Student: The target is a response regulator transcription factor from Actinomycetes, possibly just one domain of it.

Target sequence: MINSALAGHDDVSQWKKRLVNVSLLSSREREVFLLLGNGSANREIAKRLSLSERTVKAHLTRIMIKLEVESRLQAGLVSCVYQLDARSSIPG

Starting antibody Fv, numbered sequentially along each chain: VH: EVKLEESGGGLVQPGRSMKLSCVASGFDTGRILANWVRQSPEKGLEWIAQILYLNGETETYYSDSVKGRFTISRDDSKSSVYLQMKNLRSEDMGIYYCTWLYDGKENWGQGTSVTVSS VL: DVVMTQTPLSLPVSLGDQASISCRSSQSLKDKYAKPLLHWYLQKPGQSPKLLIHRVSNRASGVPDRFSGSGSGTDFTLKISRVEAEDLGVYFCSQNQIDPPTFGGGTKLELK

Predicted complex (target, then binder):
Amino acid sequence: MINSALAGHDDVSQWKKRLVNVSLLSSREREVFLLLGNGSANREIAKRLSLSERTVKAHLTRIMIKLEVESRLQAGLVSCVYQLDARSSIPG
Amino acid sequence: EVKLEESGGGLVQPGRSMKLSCVASGFDTGRILANWVRQSPEKGLEWIAQILYLNGETETYYSDSVKGRFTISRDDSKSSVYLQMKNLRSEDMGIYYCTWLYDGKENWGQGTSVTVSS
Amino acid sequence: DVVMTQTPLSLPVSLGDQASISCRSSQSLKDKYAKPLLHWYLQKPGQSPKLLIHRVSNRASGVPDRFSGSGSGTDFTLKISRVEAEDLGVYFCSQNQIDPPTFGGGTKLELK
Repeated sequence: MINSALAGHDDVSQWKKRLVNVSLLSSREREVFLLLGNGSANREIAKRLSLSERTVKAHLTRIMIKLEVESRLQAGLVSCVYQLDARSSIPG
Repeated sequence: EVKLEESGGGLVQPGRSMKLSCVASGFDTGRILANWVRQSPEKGLEWIAQILYLNGETETYYSDSVKGRFTISRDDSKSSVYLQMKNLRSEDMGIYYCTWLYDGKENWGQGTSVTVSS
Repeated sequence: DVVMTQTPLSLPVSLGDQASISCRSSQSLKDKYAKPLLHWYLQKPGQSPKLLIHRVSNRASGVPDRFSGSGSGTDFTLKISRVEAEDLGVYFCSQNQIDPPTFGGGTKLELK
């Protein structure tokens, strides 16, 4: 099996790009994005934000496209990393 | 190099139909976030419709001014996004641009002109 | 919908002048986490709009530092410190903070 060498690219560079792309998210998309980092399901996100599940799905799809990730799990991981990075840096 | 090219505009009578195309070259079509935006002298720039495609699923959204009359769609084999316009009105006249997000950048075509004249 | 009002409609300048363009929104644009999704575009004759500034003050790739943006709430400004010939055209502000996205009516930057 071709393993991590098949991935072929610098994971740090890919993660920096994904983190920079958080700036492309709308306010609503960012609320959804942050809740993904907490492990929340779409129904719970919809309830918390007073949105329909269809609207949450739309936001999730836009998030994944903008962050160039393939799944909600990857989006959640970017969110988790983003939130940890924000704590270790003084927000401007 | 990435490029978007709109086509399909022209002269049309009120009440008739027209289909616009947006062909993307140099883009990865595995993820699509694309819009149609029109520009008219009276109303300036207006967002019209959005199409999202990811993981085999398509989602579409429309401005209130065109709901029920316009349909945005895609054809992956032709790297294209379309705008089917039905029951055209004089207020639909303008230059129609497609926009497409790629590599974190918003790309615009050069536009295609739609004239609605009786 | 959020109405975006630009002033002036036309801004005659000489090359090398400073230029200032105003954009006012009919509703306050607030983003919980960042500067609001208030953007500036430049449209040159015969071309489509091109993104110049995003989120109030962030220059798009390749945009010279003579362009700057500022503002908050309902009032936003684009400034050009020294106008060059390539800067001539129509400037639009836009907001994508409150659905649906909307655009200002444009400001034509032109030679005296």

All structures and binding changes here are computed, and none has been checked by experiment.

What does VH R31V+L101Y do?

Tutor: VH R31 lies against target I65 and E68 and hydrogen-bonds to the V69 backbone, while VH L101 contacts target K66. The predicted effect is strongly negative. No reliable binding mode emerges, and either substitution could be responsible.

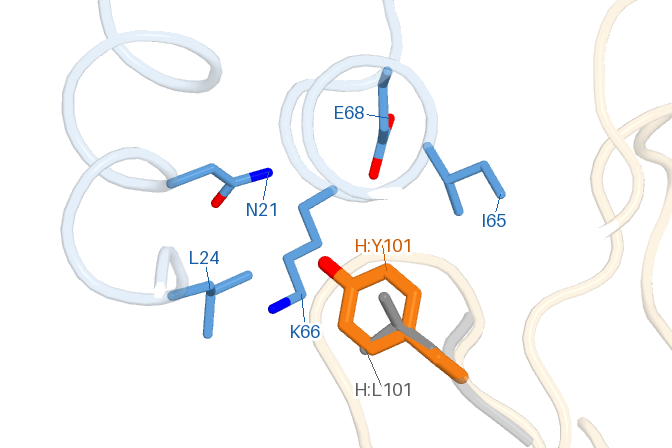
VH L101Y overlaid on the earlier pose near target I65, K66 and E68, with the old side chain gray, the new one orange and target residues blue. Each close-up shows one of several predicted models, with close polar atoms joined by dashes; a bond that most other predictions lack is treated as absent in the text.

Student: What about VH L52S+Y53F?

Tutor: In CDR-H2, L52 nestles against target T61, R62 and I65, whereas Y53 only grazes I65. This mutant is computed to be highly unfavorable, with no dependable placement. Serine may be too small to replace leucine's packing, though Y53F could also contribute.

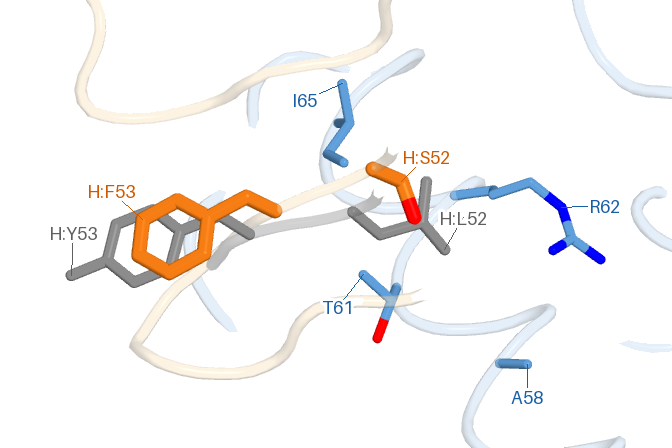
VH L52S+Y53F with target A58, T61, R62 and I65.

Student: And VH R31W+E59T?

Tutor: Besides changing R31 beside target I65 and E68, this replaces VH E59, which hydrogen-bonds to target T61. It is predicted to weaken binding greatly. The arrangement becomes uncertain, so I can only suspect lost polar contacts.

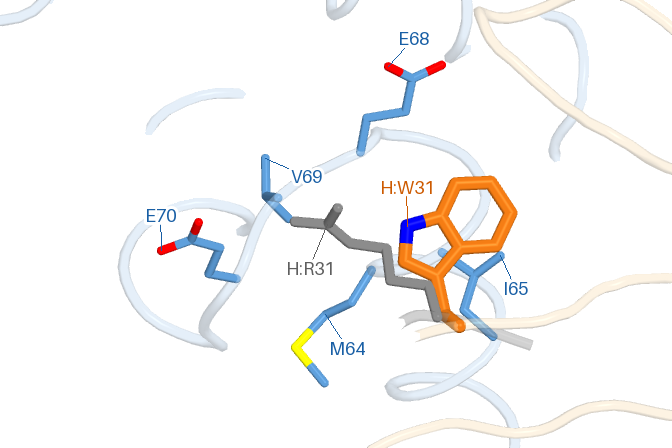
VH R31W with target I65, E68 and V69.

Student: How does VH R31N+I32W fare?

Tutor: Both sit in CDR-H1, where I32 skims target I65 and R31 makes fuller contact. The predicted effect is sharply negative, without a trustworthy complex. Asparagine lacks arginine's reach, and tryptophan might crowd the loop.

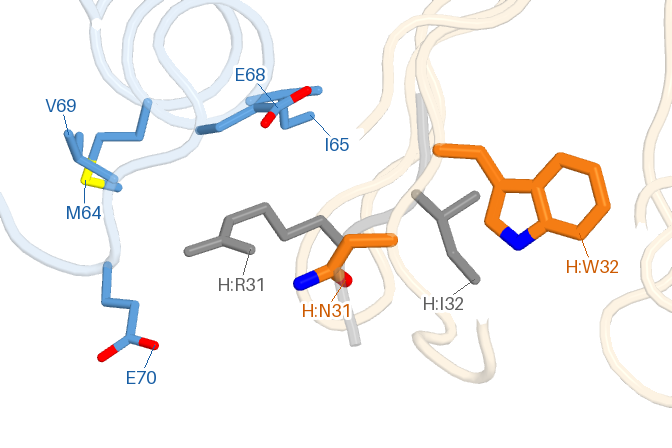
VH R31N+I32W with target I65, E68 and V69.

Student: What happens with VH L52F+VL D31A?

Tutor: VH L52 covers the target's T61, R62 and I65 patch, and VL D31 rests on target S27. The pair is computed to be very unfavorable and cannot be placed with confidence. A rigid ring may not fit leucine's space, but the two effects are inseparable.

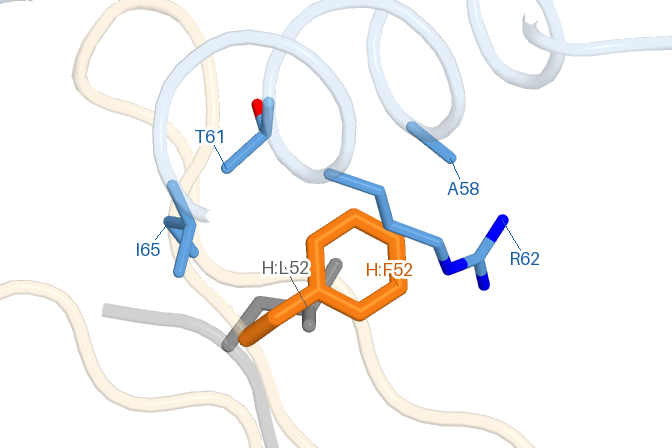
VH L52F overlaid on the earlier pose near target T61, R62 and I65.

Student: And VH L52P+VL R55Y?

Tutor: Alongside that same leucine, this replaces VL R55, which hydrogen-bonds to the backbone of target S23 and L25 but sits near the like-charged R30. It is predicted to weaken binding severely, leaving the geometry unresolved. Proline could distort CDR-H2, and tyrosine may not reproduce those bonds.

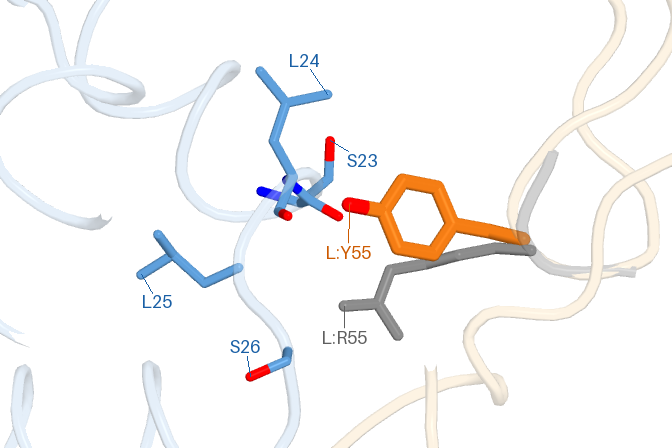
VL R55Y overlaid on the earlier pose near target S23, L24 and L25.

Student: What does VH R31E+L54K give?

Tutor: VH R31 neighbors target E68, and VH L54 lies on target T61, M64 and I65. The predicted effect is heavily negative, with no credible pose. Plausibly, glutamate repels E68 or lysine suits the largely nonpolar patch poorly.

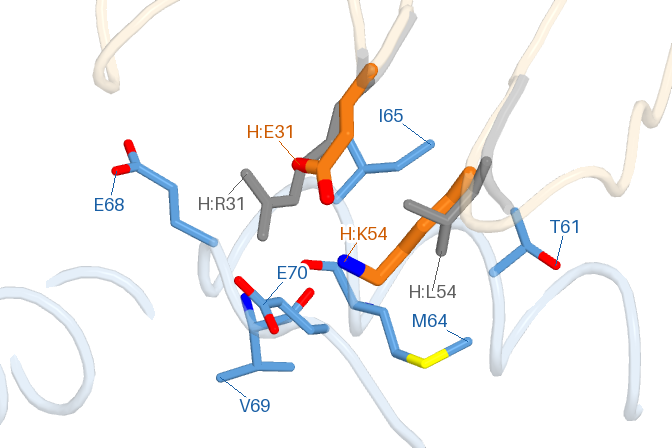
VH R31E+L54K overlaid on the earlier pose near target M64, I65 and E68.

Student: What about VH L52E alone?

Tutor: It swaps the leucine on target T61, R62 and I65 for an acid. That is computed to be unfavorable, though less so than the preceding mutants. No firm pose supports pairing with R62. Taken with serine, phenylalanine and proline, it suggests a preference for leucine's shape and hydrophobicity.

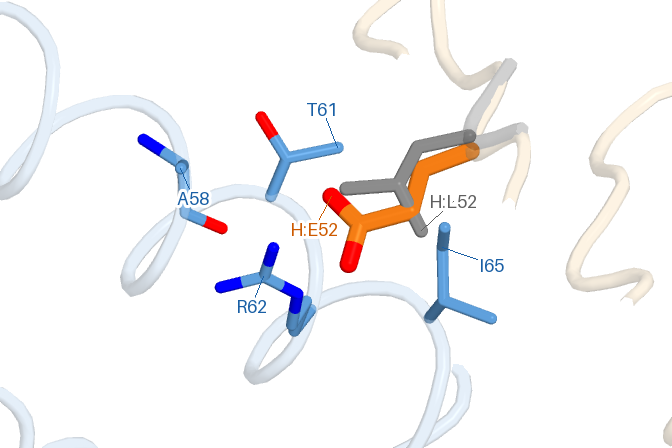
VH L52E overlaid on the earlier pose near target T61, R62 and I65.

Student: And VH R31P alone?

Tutor: This removes the arginine contacting target I65, E68 and V69, and is predicted to weaken binding greatly. The docking is unreliable, but proline probably sacrifices both reach and loop flexibility.

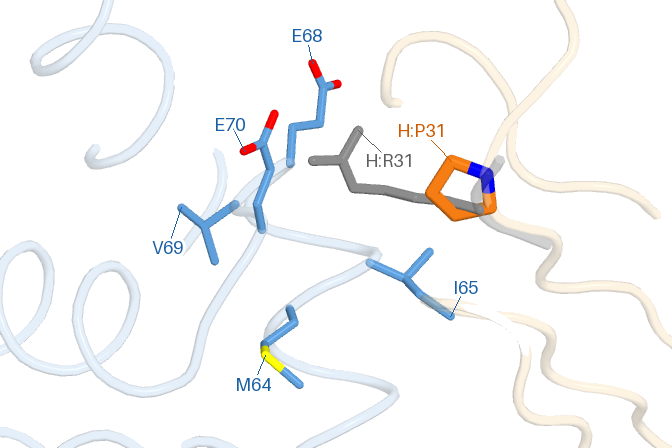
VH R31P with target I65, E68 and V69.

Student: How about VH Y53V+E59K?

Tutor: VH Y53 brushes target I65, and VH E59 bonds to target T61. The mutant is computed to be strongly unfavorable, with no settled orientation. Lysine near target K57 may be repelled, although the valine's share is unknown.

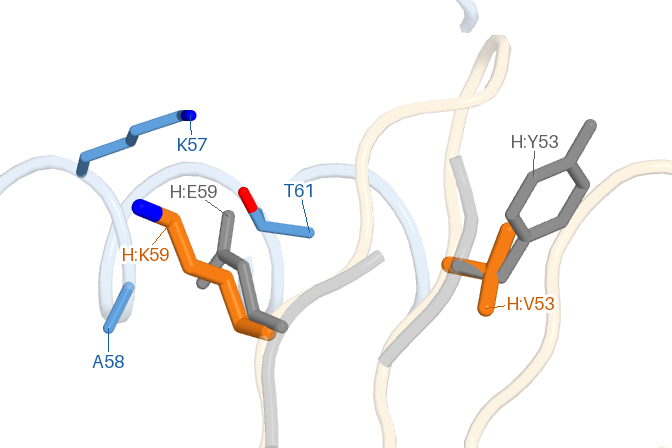
VH Y53V+E59K overlaid on the earlier pose near target K57, A58 and T61.

Student: What does VH R31W do by itself?

Tutor: Only the arginine at target I65, E68 and V69 changes. The predicted effect is strongly negative, again without a convincing complex, so the earlier R31W+E59T result says little about threonine. All the R31 replacements fit the idea that this site favors a long, flexible, positive side chain.

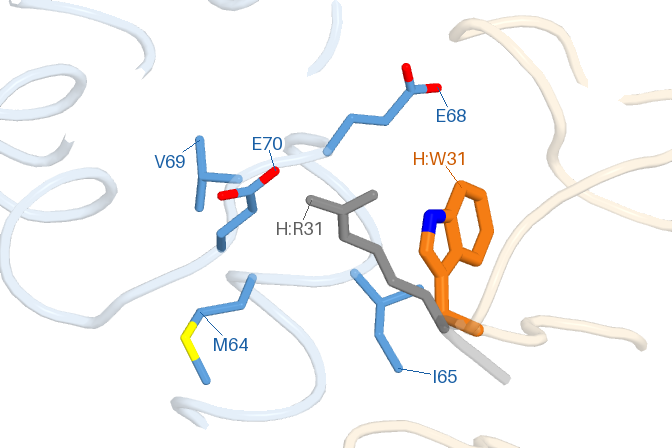
VH R31W with target M64, I65, E68, V69 and E70.

Student: What about VH L54I+G104R?

Tutor: VH L54 contacts target T61, M64 and I65, while G104 in CDR-H3 hardly reaches target L24 and E68. The pair is predicted to strengthen binding and replaces the starting design as the incumbent.

VH I54 keeps M64 and I65, and VH R104 spreads across target V20, N21 and L24. VH D103 loses its salt bridge to target K17, but also its proximity to the like-charged E68. The added packing may help, though neither substitution is isolated.

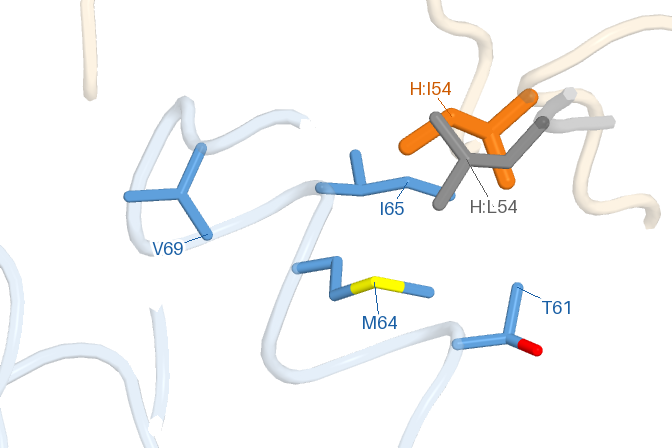
VH L54I with target T61, M64, I65 and V69.

Student: And VL K30E on that incumbent?

Tutor: K30, in CDR-L1, has no consistent contact with the target. The substitution is computed to be favorable and is carried forward. Glutamate makes no steady contact either, so the contacts do not explain the gain.

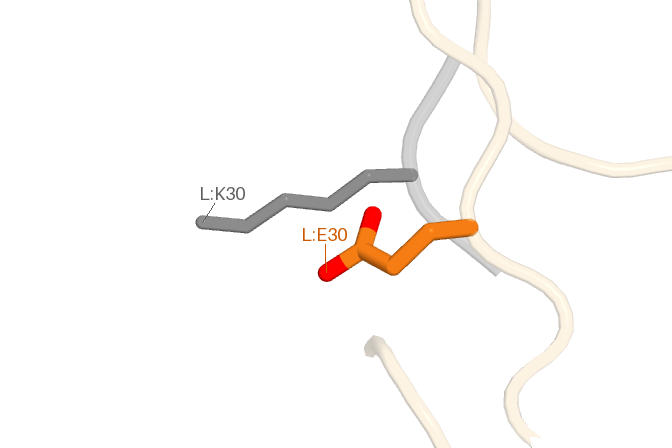
VL K30E, with no target residue close enough to draw.

Student: What does adding VL Q97D+I98H do?

Tutor: In CDR-L3, Q97 lightly touches target S26 and S27, and I98 has no regular partner. The predicted effect is positive, and both join the incumbent.

VL D97 sits against both serines and hydrogen-bonds to the side chain and backbone of S27. VL D31 regains contact with S27, and VL L37 picks up target L25. Aspartate is a good acceptor for such groups at a helix's start, which may explain the gain, but VL H98 could act indirectly despite lacking stable contacts.

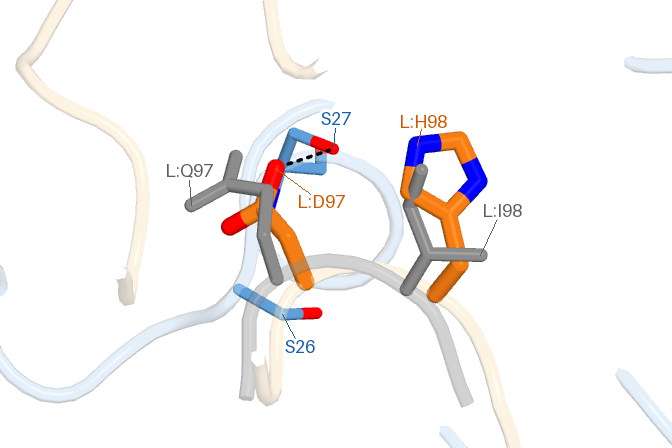
VL Q97D+I98H with target S26 and S27.

Student: How does VH I32V compare?

Tutor: VH I32 only skims target I65. The predicted effect is essentially neutral, so the incumbent stays. Valine skims I65 too, suggesting that the extra carbon contributes little.

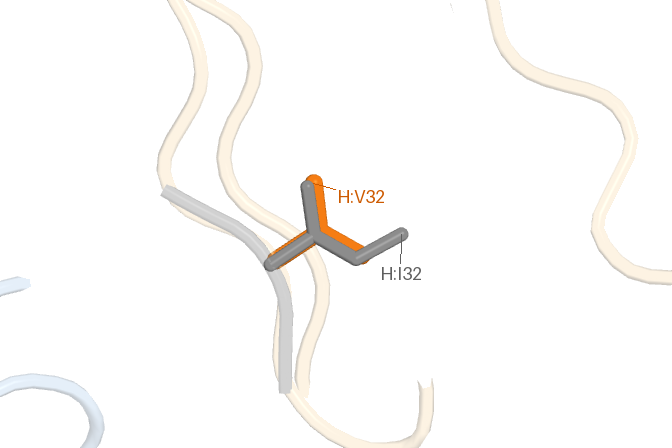
VH I32V, with no target residue close enough to draw.

Student: And VH L101V+VL Y33Q?

Tutor: VH L101 leans on target K66, and VL Y33 on target R30 and L34. This mutant is predicted to weaken binding and is not kept. Valine has no steady contact, while glutamine trades the ring's packing for a hydrogen bond to target Y82. That bond probably cannot repay the lost packing.

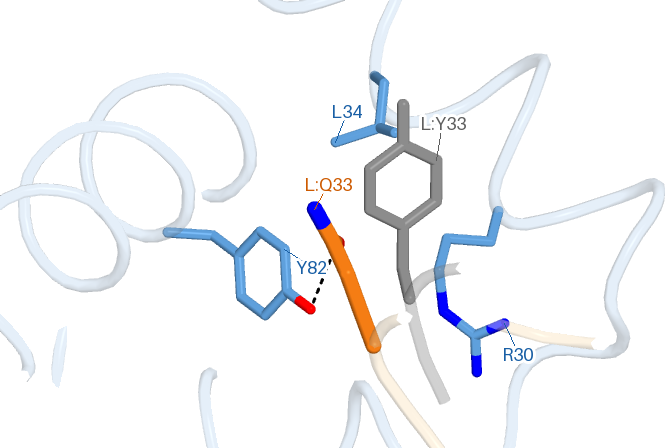
VL Y33Q with target R30, L34 and Y82.

Student: Which design is best overall?

Tutor: The incumbent carrying VH L54I+G104R and VL K30E+Q97D+I98H. It is computed to be far more favorable than the start, with a confidently modelled interface.

Its sequence is: VH: EVKLEESGGGLVQPGRSMKLSCVASGFDTGRILANWVRQSPEKGLEWIAQILYINGETETYYSDSVKGRFTISRDDSKSSVYLQMKNLRSEDMGIYYCTWLYDRKENWGQGTSVTVSS VL: DVVMTQTPLSLPVSLGDQASISCRSSQSLEDKYAKPLLHWYLQKPGQSPKLLIHRVSNRASGVPDRFSGSGSGTDFTLKISRVEAEDLGVYFCSQNDHDPPTFGGGTKLELK

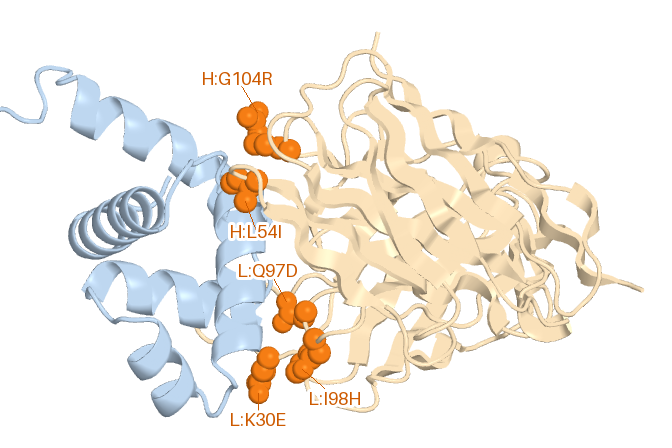
The final complex, with the target pale blue, the binder pale orange and side chains that differ from the start as orange spheres.

Student: So what does this target want from a binder?

Tutor: The predictions favor aliphatic packing along target T61 to K66, supplied by VH L33, L52, I54 and L101, with VH R31 beside I65 and E68. Acids complement the surrounding positive charges: VH E57 and E59 meet target K57, VL D99 meets R62, and VL D31 meets R30.

Along target V20 to L34, the favored design offers the long VH R104 over V20, N21 and L24, the short acceptor VL D97 at S27, and the aromatic VL Y33 on R30 and L34.

The clearest predicted warnings, backed by single substitutions, are against replacing VH R31 or L52. Paired substitutions also argue, less firmly, against lysine at VH 54 or 59 and against shrinking VH L101 and VL Y33 together.